# Edits to a minibinder against a HigB family toxin

The target was a type II toxin-antitoxin system HigB family toxin from Comamonadaceae, possibly a single domain of it.

Target sequence: MLLLGKLRLDVFVQENEDARAPIGAWRMEAEEAQWTGPVEVRASFVDAVIEGGQILFTMNRIYKLKVKAEYRGGVLLVERVWKQVGQTSARARARSKA

Starting binder: SIADRKLKEYVRLANAGLAEQSFALIAKFVRAFAKMVDGIKSKEAKIRAYEEVIRLYKKYKAKLRDASHRRLTQMIIDSTEQNLAHAKSQ

Predicted structure:
């Protein structure tokens, strides 16, 4: 895939050093891939949440990566990358305490 | 300009239904532009390059008939605007 928005990944890794390895691995897989739809995305990333052209990846349980896909053109855009902290998910927090 | 001619050809191929060729052309253009900008040392020159290509992307997006090409071109615009904002902040 042609990967756009890579600058956001570079900036994030500078601020979150422990994200370098999992984001680097994701980036290599995505750039080498020829994803034509959600089935191929989930074959590589089983926990990916896909709705329309939007994909949510989770890495190391705490790093979130929101990506827009145009499968026909073979393009991905990194829209957002963040560390999930606080109460962003009450269900996920409840599960981690159990 | 060379960029204007290439993006005009992108639209021509897209609107002629030659999707494989149009997608290949725009991907090659985006990769070549990124490499050229990485070679620009001047902050101001880099900003001007981003602003000009964004202007051209918007001009030619408006001429695309196909929704997939319009979505893809908008994704390219969005990425380039992110890069422009970063260049301005440096």
């Amino acid at each position: 895939m042609l990967l756009l928005g890579k600058l956001r990944l570079d900036v994030f890794v500078q601020e979150n050093e422990d994200a370098r390895a999992p984001i680097g691995a994701w980036r290599m897989e995505a750039e080498e891939a020829q994803w034509t739809g959600p089935v191929e995305v989930r074959a590589s990333f089983v926990d990916a949440v896909i709705e329309g052209g939007q994909i949510l990846f989770t890495m190391n349980r705490i790093y979130k990566l929101k990506v827009k896909a145009e499968y026909r053109g073979g393009v991905l855009l990194v829209e957002r990358v963040w560390k999930q902290v606080g109460q962003t998910s009450a269900r996920a927090r409840a599960r981690s305490k159990a | 300009s060379i960029a204007d001619r290439k993006l005009k050809e992108y639209v021509r191929l897209a609107n002629a239904g030659l999707a494989e060729q149009s997608f290949a052309l725009i991907a090659k253009f985006v990769r070549a532009f990124a490499k050229m900008v990485d070679g620009i040392k001047s902050k101001e020159a880099k900003i001007r390059a981003y602003e000009e290509v964004i202007r051209l992307y918007k001009k030619y997006k408006a001429k695309l008939r196909d929704a997939s090409h319009r979505r893809l071109t908008q994704m390219i615009i969005d990425s380039t605007e992110q890069n422009l904002a970063h260049a301005k902040s440096q």

All structures and outcomes were computed, so each verdict on binding is a prediction and not an assay result.

## Round 1: Q82H

Taken on its own, Q82H appeared to favor predicted binding. In the binder's fourth helix, Q82 had lain against target R8 and hydrogen-bonded to it. Histidine gave up that bond but touched both R8 and L7, suggesting that a flat ring suited this helical patch of the target. This design became the reference.

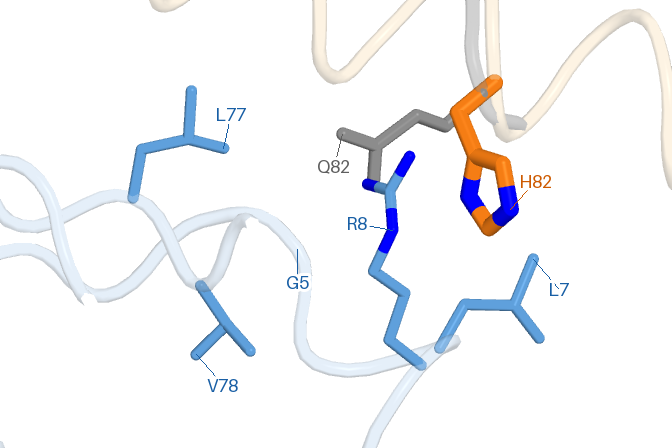
Q82H near target L7 and R8, with the old side chain in gray, the new one in orange and target residues in blue. Dashes in these pictures mark polar contacts in a single prediction; a bond that most other predictions lack is treated as absent in the text.

## Round 2: R71Q/D78T/S79T

With R71Q/D78T/S79T, predicted binding suffered greatly, and the reference stood. All three sites lay in helix 4. Q71 traded a salt bridge to target E70 for packing against K68 and E70, while T78 made fuller contact with target L77. T79 kept serine's contact with target L4 and its hydrogen bond to the G5 backbone. Two β-branched threonines may have strained the helix, but no edit could be singled out.

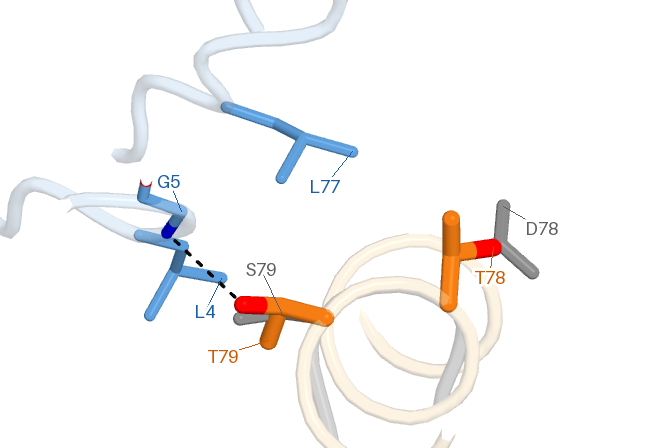
D78T and S79T beside target L4, G5 and L77.

## Round 3: H86Y

The short version for H86Y: likely no change in modelled binding. Near the end of helix 4, histidine had rested on target L7, and the larger tyrosine also reached V11. The added hydrophobic contact brought no evident benefit, and the edit was set aside.

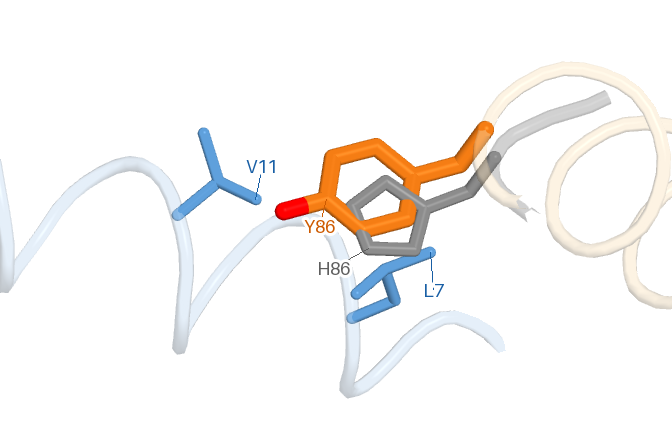
H86Y beside target L7 and V11.

## Round 4: L72A

By itself, L72A appeared to disfavor predicted binding strongly. Binder L72, in helix 4, had nestled against target E70, G73 and V75. With alanine the binder adopted a different pose, in which the residue only grazed target L4 and L77. In this background, the leucine's bulk may have helped to fix the orientation. The reference was kept.

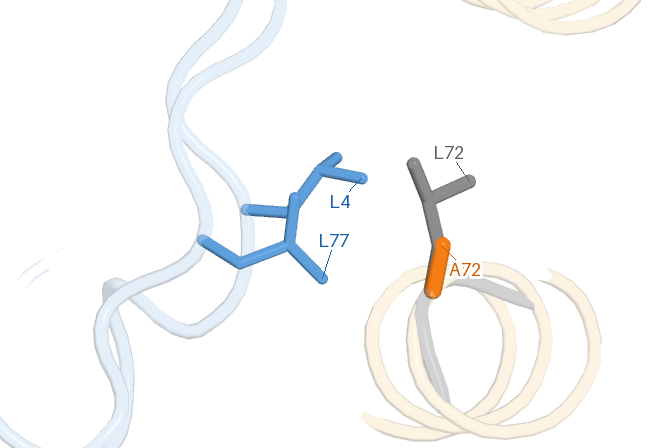
L72A with target L4 and L77, the old binder laid onto the new pose.

## Round 5: A32D/L72A/H86Y

On the matter of A32D/L72A/H86Y, predicted binding improved. Binder position 32, in helix 2, had no consistent target contact before or after. A72 retained only faint contact with target E70 and V75, and Y86 lay on target L7 as histidine had.

These contacts did not explain the gain, since separately L72A had been very costly and H86Y neutral. A32D may have acted within the binder, but it was never tested alone. All three edits joined Q82H in the new reference.

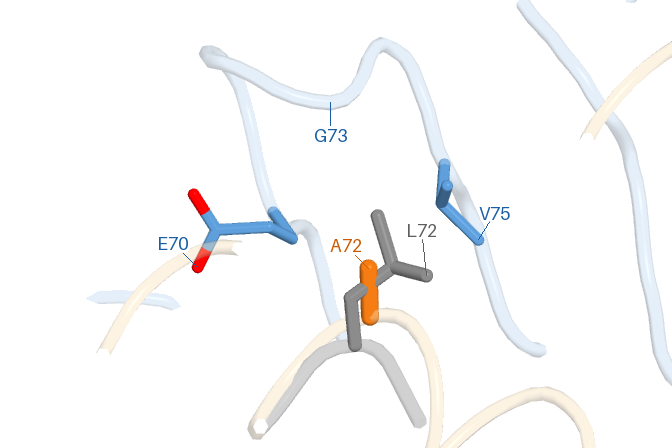
L72A beside target E70, G73 and V75.

## Round 6: D66E/R71G/M75V

In short, D66E/R71G/M75V gave much worse predicted binding and was dropped. In a binder loop, E66 preserved the salt bridge to target R72, but G71 lost the one to E70. Binder M75, in helix 4, had spanned the target's strand residues K68, A69, E70, V75, L76 and L77, whereas valine reached only K68 and L77. Binder H82 also lost contact with target L7. Reduced coverage of the strands and a helix-weakening glycine were both plausible causes.

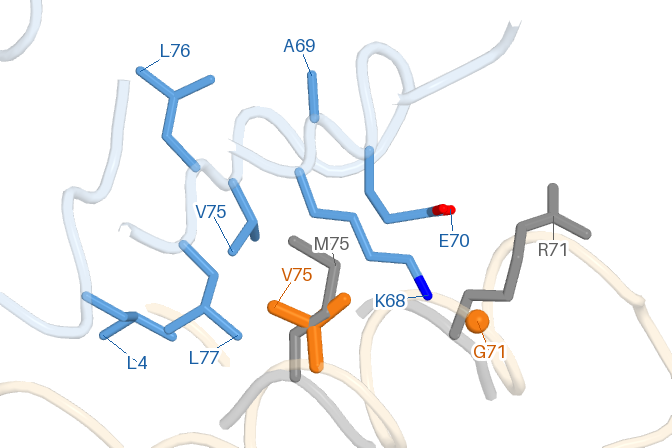
R71G and M75V with target K68, A69, E70, V75, L76 and L77.

## Round 7: R31F

Taken alone, R31F appeared highly unfavorable for predicted binding. Binder R31, in helix 2, had leaned on target L2, and with phenylalanine the binder could not be placed reliably. Although leucine is a natural partner for a hydrophobic ring, this site may have needed arginine's flexible chain or its charge. The reference stood.

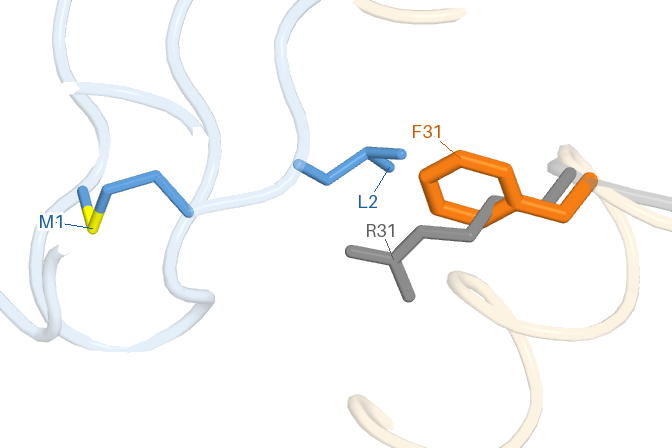
R31F near target M1 and L2, the variant laid onto the earlier pose.

## Round 8: F23M

With F23M, predicted binding suffered. The F23 ring, in helix 2, had covered target R72 and G73, while methionine touched only G73. New contacts from binder A27 to target L2 and binder R71 to target E70 did not compensate. A flat aromatic face probably fitted the arginine and glycine better than a thin chain did, and F23 was retained.

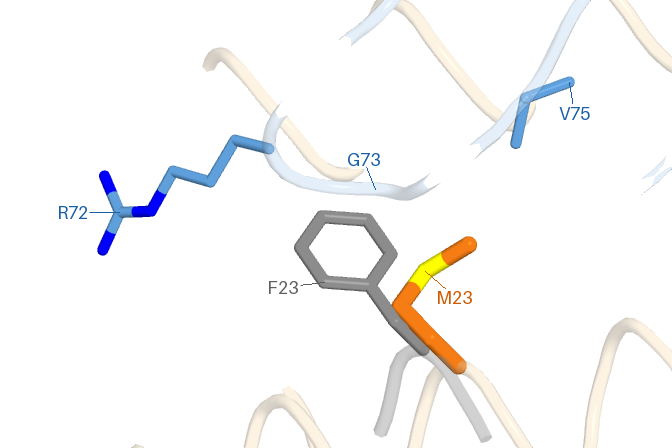
F23M beside target R72, G73 and V75.

## Round 9: M75K/S79F/Y86F

The short version for M75K/S79F/Y86F: likely far worse binding, as modelled. No dependable pose emerged, so the new contacts were unknown. Lysine put a charge where methionine had covered the largely hydrophobic strands, and F79 replaced a small hydrogen-bonding residue beside target L4 and G5. Either seemed more disruptive than removing the hydroxyl of binder Y86, though the effects were not separated. None was kept.

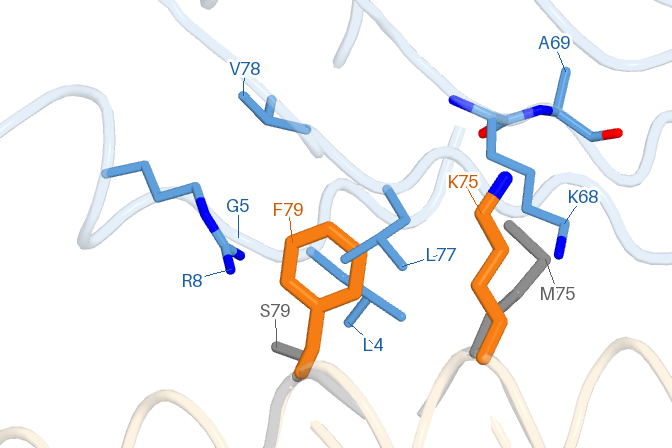
M75K and S79F with target L4, G5, K68, A69 and L77, the variant laid onto the earlier pose.

## Round 10: N83E

Taken on its own, N83E appeared neutral for predicted binding. Both asparagine and glutamate at this helix 4 position only brushed target L7, so the added charge presumably had little to act on. The reference was unchanged.

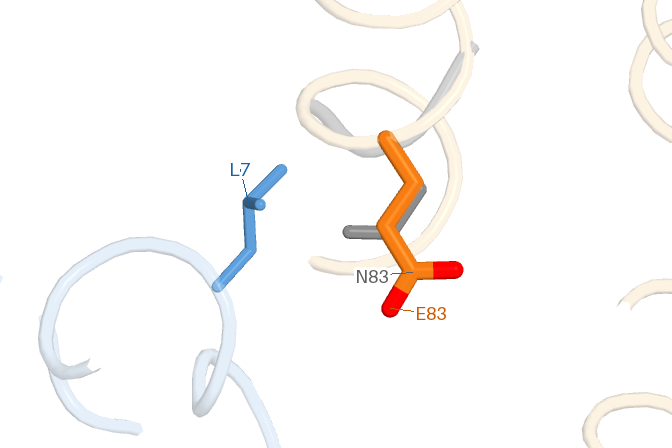
N83E beside target L7.

## Round 11: M75E/N83E/Y86W

As for M75E/N83E/Y86W, predicted binding suffered severely, and the binder's placement became uncertain. N83E had been harmless alone, which pointed to the other two edits. Glutamate would have brought a charge against the target's hydrophobic strand residues and close to its E70, while tryptophan may have been too bulky beside target L7. The set was discarded.

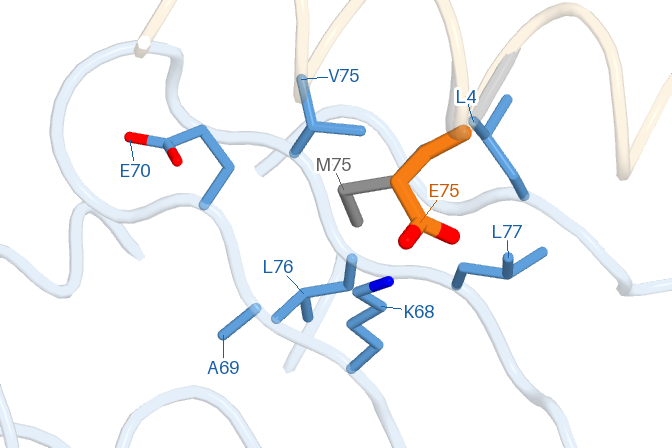
M75E with target K68, E70, V75 and L77, the variant laid onto the earlier pose.

## Round 12: A3K

In brief, A3K gave worse predicted binding and was not kept. Neither residue at this helix 1 position touched the target consistently. Elsewhere, binder F23 lost contact with target R72, while binder A27, S68 and R71 gained contacts with target L2, R72 and E70, respectively. The loss at F23 echoed round 8, but how this distant edit acted was unclear.

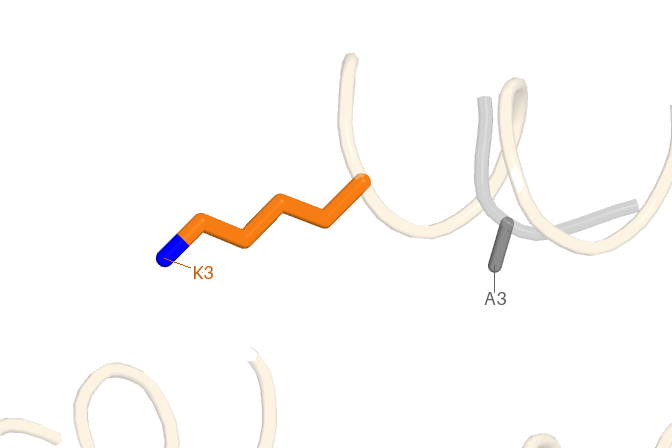
A3K, the old binder laid onto the new pose, with no target residue close enough to draw.

## Round 13: A19M

On its own, A19M appeared to leave predicted binding about the same. In helix 2, alanine had scarcely reached target R72. Methionine settled against it, but the salt bridge from binder D66 to that arginine disappeared. One interaction may simply have offset the other, and the reference stood.

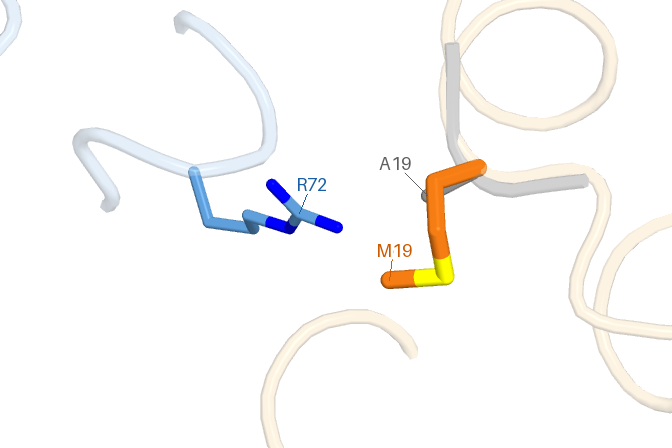
A19M beside target R72.

## Round 14: A19Y/V30D/M75Y

On the matter of A19Y/V30D/M75Y, predicted binding fell sharply, and no trustworthy pose remained. Binder V30 had been a hydrophobic partner for target L2, a role ill suited to aspartate. The tyrosines added rigid bulk near target R72 and over the strands. Any of these could have been responsible, and none was carried forward.

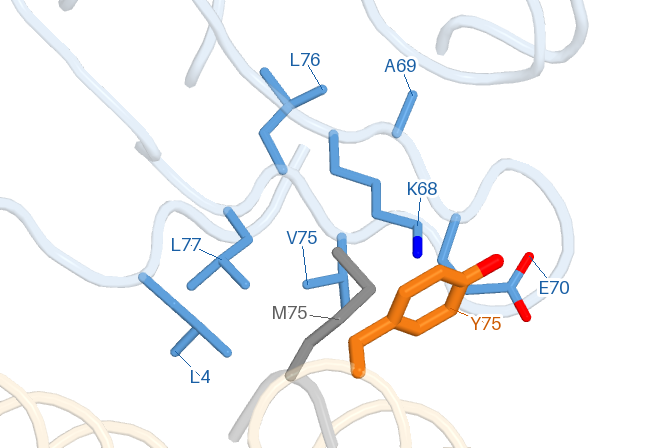
M75Y with target K68, A69, E70, V75, L76 and L77.

## Round 15: R31Y

The short version for R31Y: likely much worse binding in the prediction. The pose shifted, and binder Y31 left target L2 to lie against K6 and L7 and hydrogen-bond to D10. Binder F23 moved from target R72 and G73 to L2, which binder V30 no longer touched. Binder R71 gained packing on target E70 but approached the like-charged R72. Together with R31F, this suggested that an aromatic ring at 31 unseated helix 2. Arginine was retained.

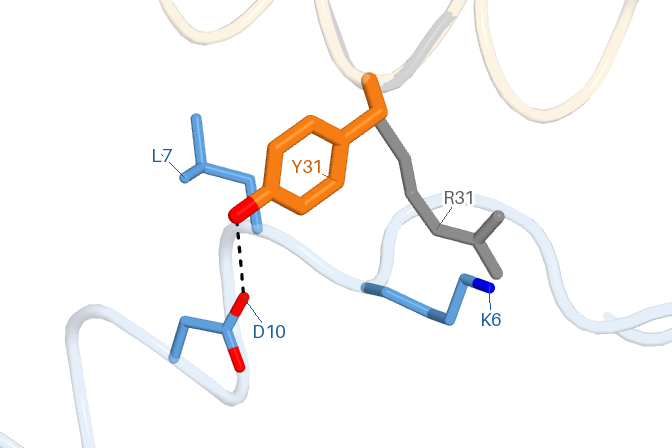
R31Y with target K6, L7 and D10, the old binder laid onto the new pose.

## Round 16: F23R/A27F/R31M

Taken together, F23R/A27F/R31M appeared to disfavor predicted binding heavily, leaving the pose unresolved. Binder R23 would have faced the like charge of target R72. F27 added bulk where alanine had just skimmed target L2, and M31 removed the charge from another partner of L2. Their shares of the loss were unknown, and the reference stood.

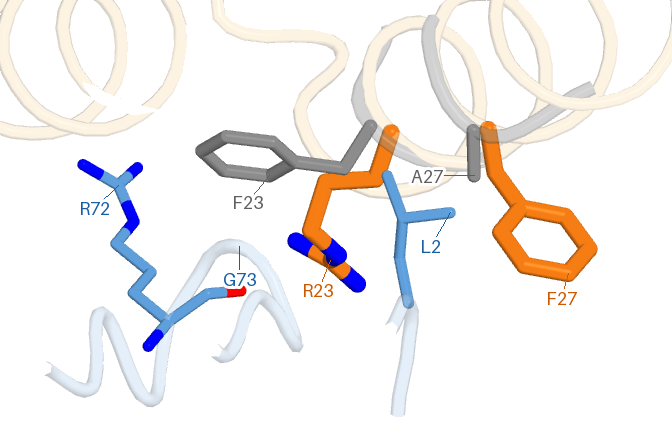
F23R and A27F with target L2, R72 and G73, the variant laid onto the earlier pose.

## Round 17: H82F

With H82F, predicted binding was essentially unaffected. Phenylalanine lay against target L7 and R8 as histidine had, and binder N83 gained contact with L7. Ring shape therefore seemed to matter more here than histidine's polar nitrogens. H82 was kept.

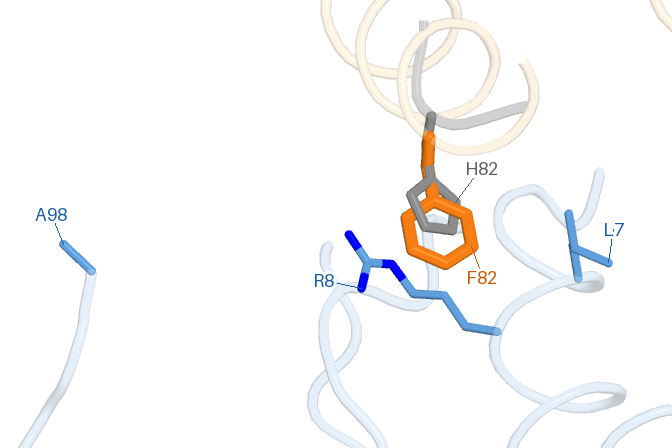
H82F beside target L7 and R8.

## Round 18: R71M

In short, R71M made little difference to predicted binding and was not adopted. Methionine exchanged the salt bridge with target E70 for packing against K68 and E70. A long neutral chain could apparently substitute, so the missing salt bridge alone was unlikely to explain rounds 2 and 6.

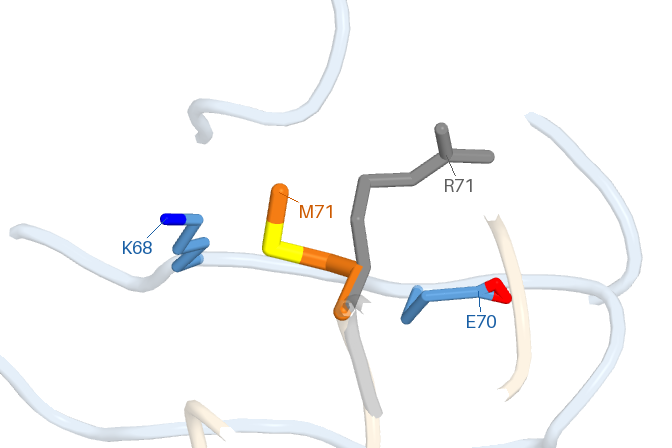
R71M beside target K68 and E70.

## The final design and the target's preferences

The best design was the reference from round 5, carrying A32D/L72A/Q82H/H86Y. Its predicted binding was far better than that of the starting binder, and its interface was modelled with confidence.

Final binder: SIADRKLKEYVRLANAGLAEQSFALIAKFVRDFAKMVDGIKSKEAKIRAYEEVIRLYKKYKAKLRDASHRRATQMIIDSTEHNLAYAKSQ

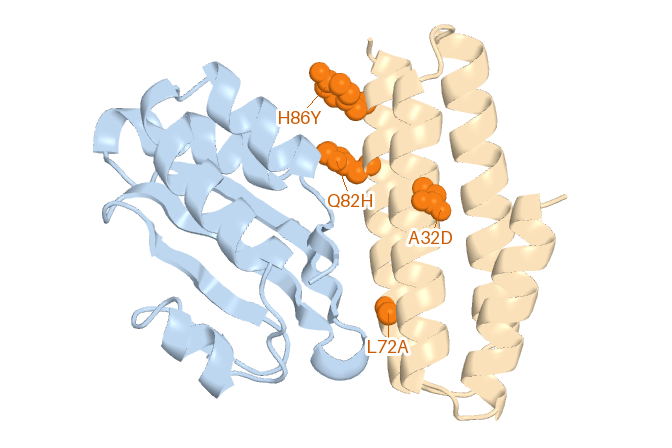
The final complex, with the target in pale blue, the binder in pale orange and side chains that differ from the start as orange spheres.

In helix 4, the predictions favored a long, flexible, hydrophobic residue at binder position 75, where methionine covered the target's strands. Every design that replaced it fared far worse, although always alongside other edits. Binder I76 and the small S79 met target L4, with S79 also hydrogen-bonding to the G5 backbone. A ring at binder position 82, histidine or phenylalanine, suited target L7 and R8. Arginine or methionine served at binder position 71, and positions 83 and 86 tolerated the single edits tried.

In helix 2, the predictions favored aromatic F23 against target R72 and G73, with V30 and R31 against target L2. Binder D66 and S68 also engaged target R72, through a salt bridge and packing, respectively.

The predictions argued against aromatic rings at binder position 31, methionine at 23 and lysine at 3. Less directly, they argued against charges at 30 or 75 and bulk at 79. Alanine at binder position 72 was favored only in the company of A32D and H86Y.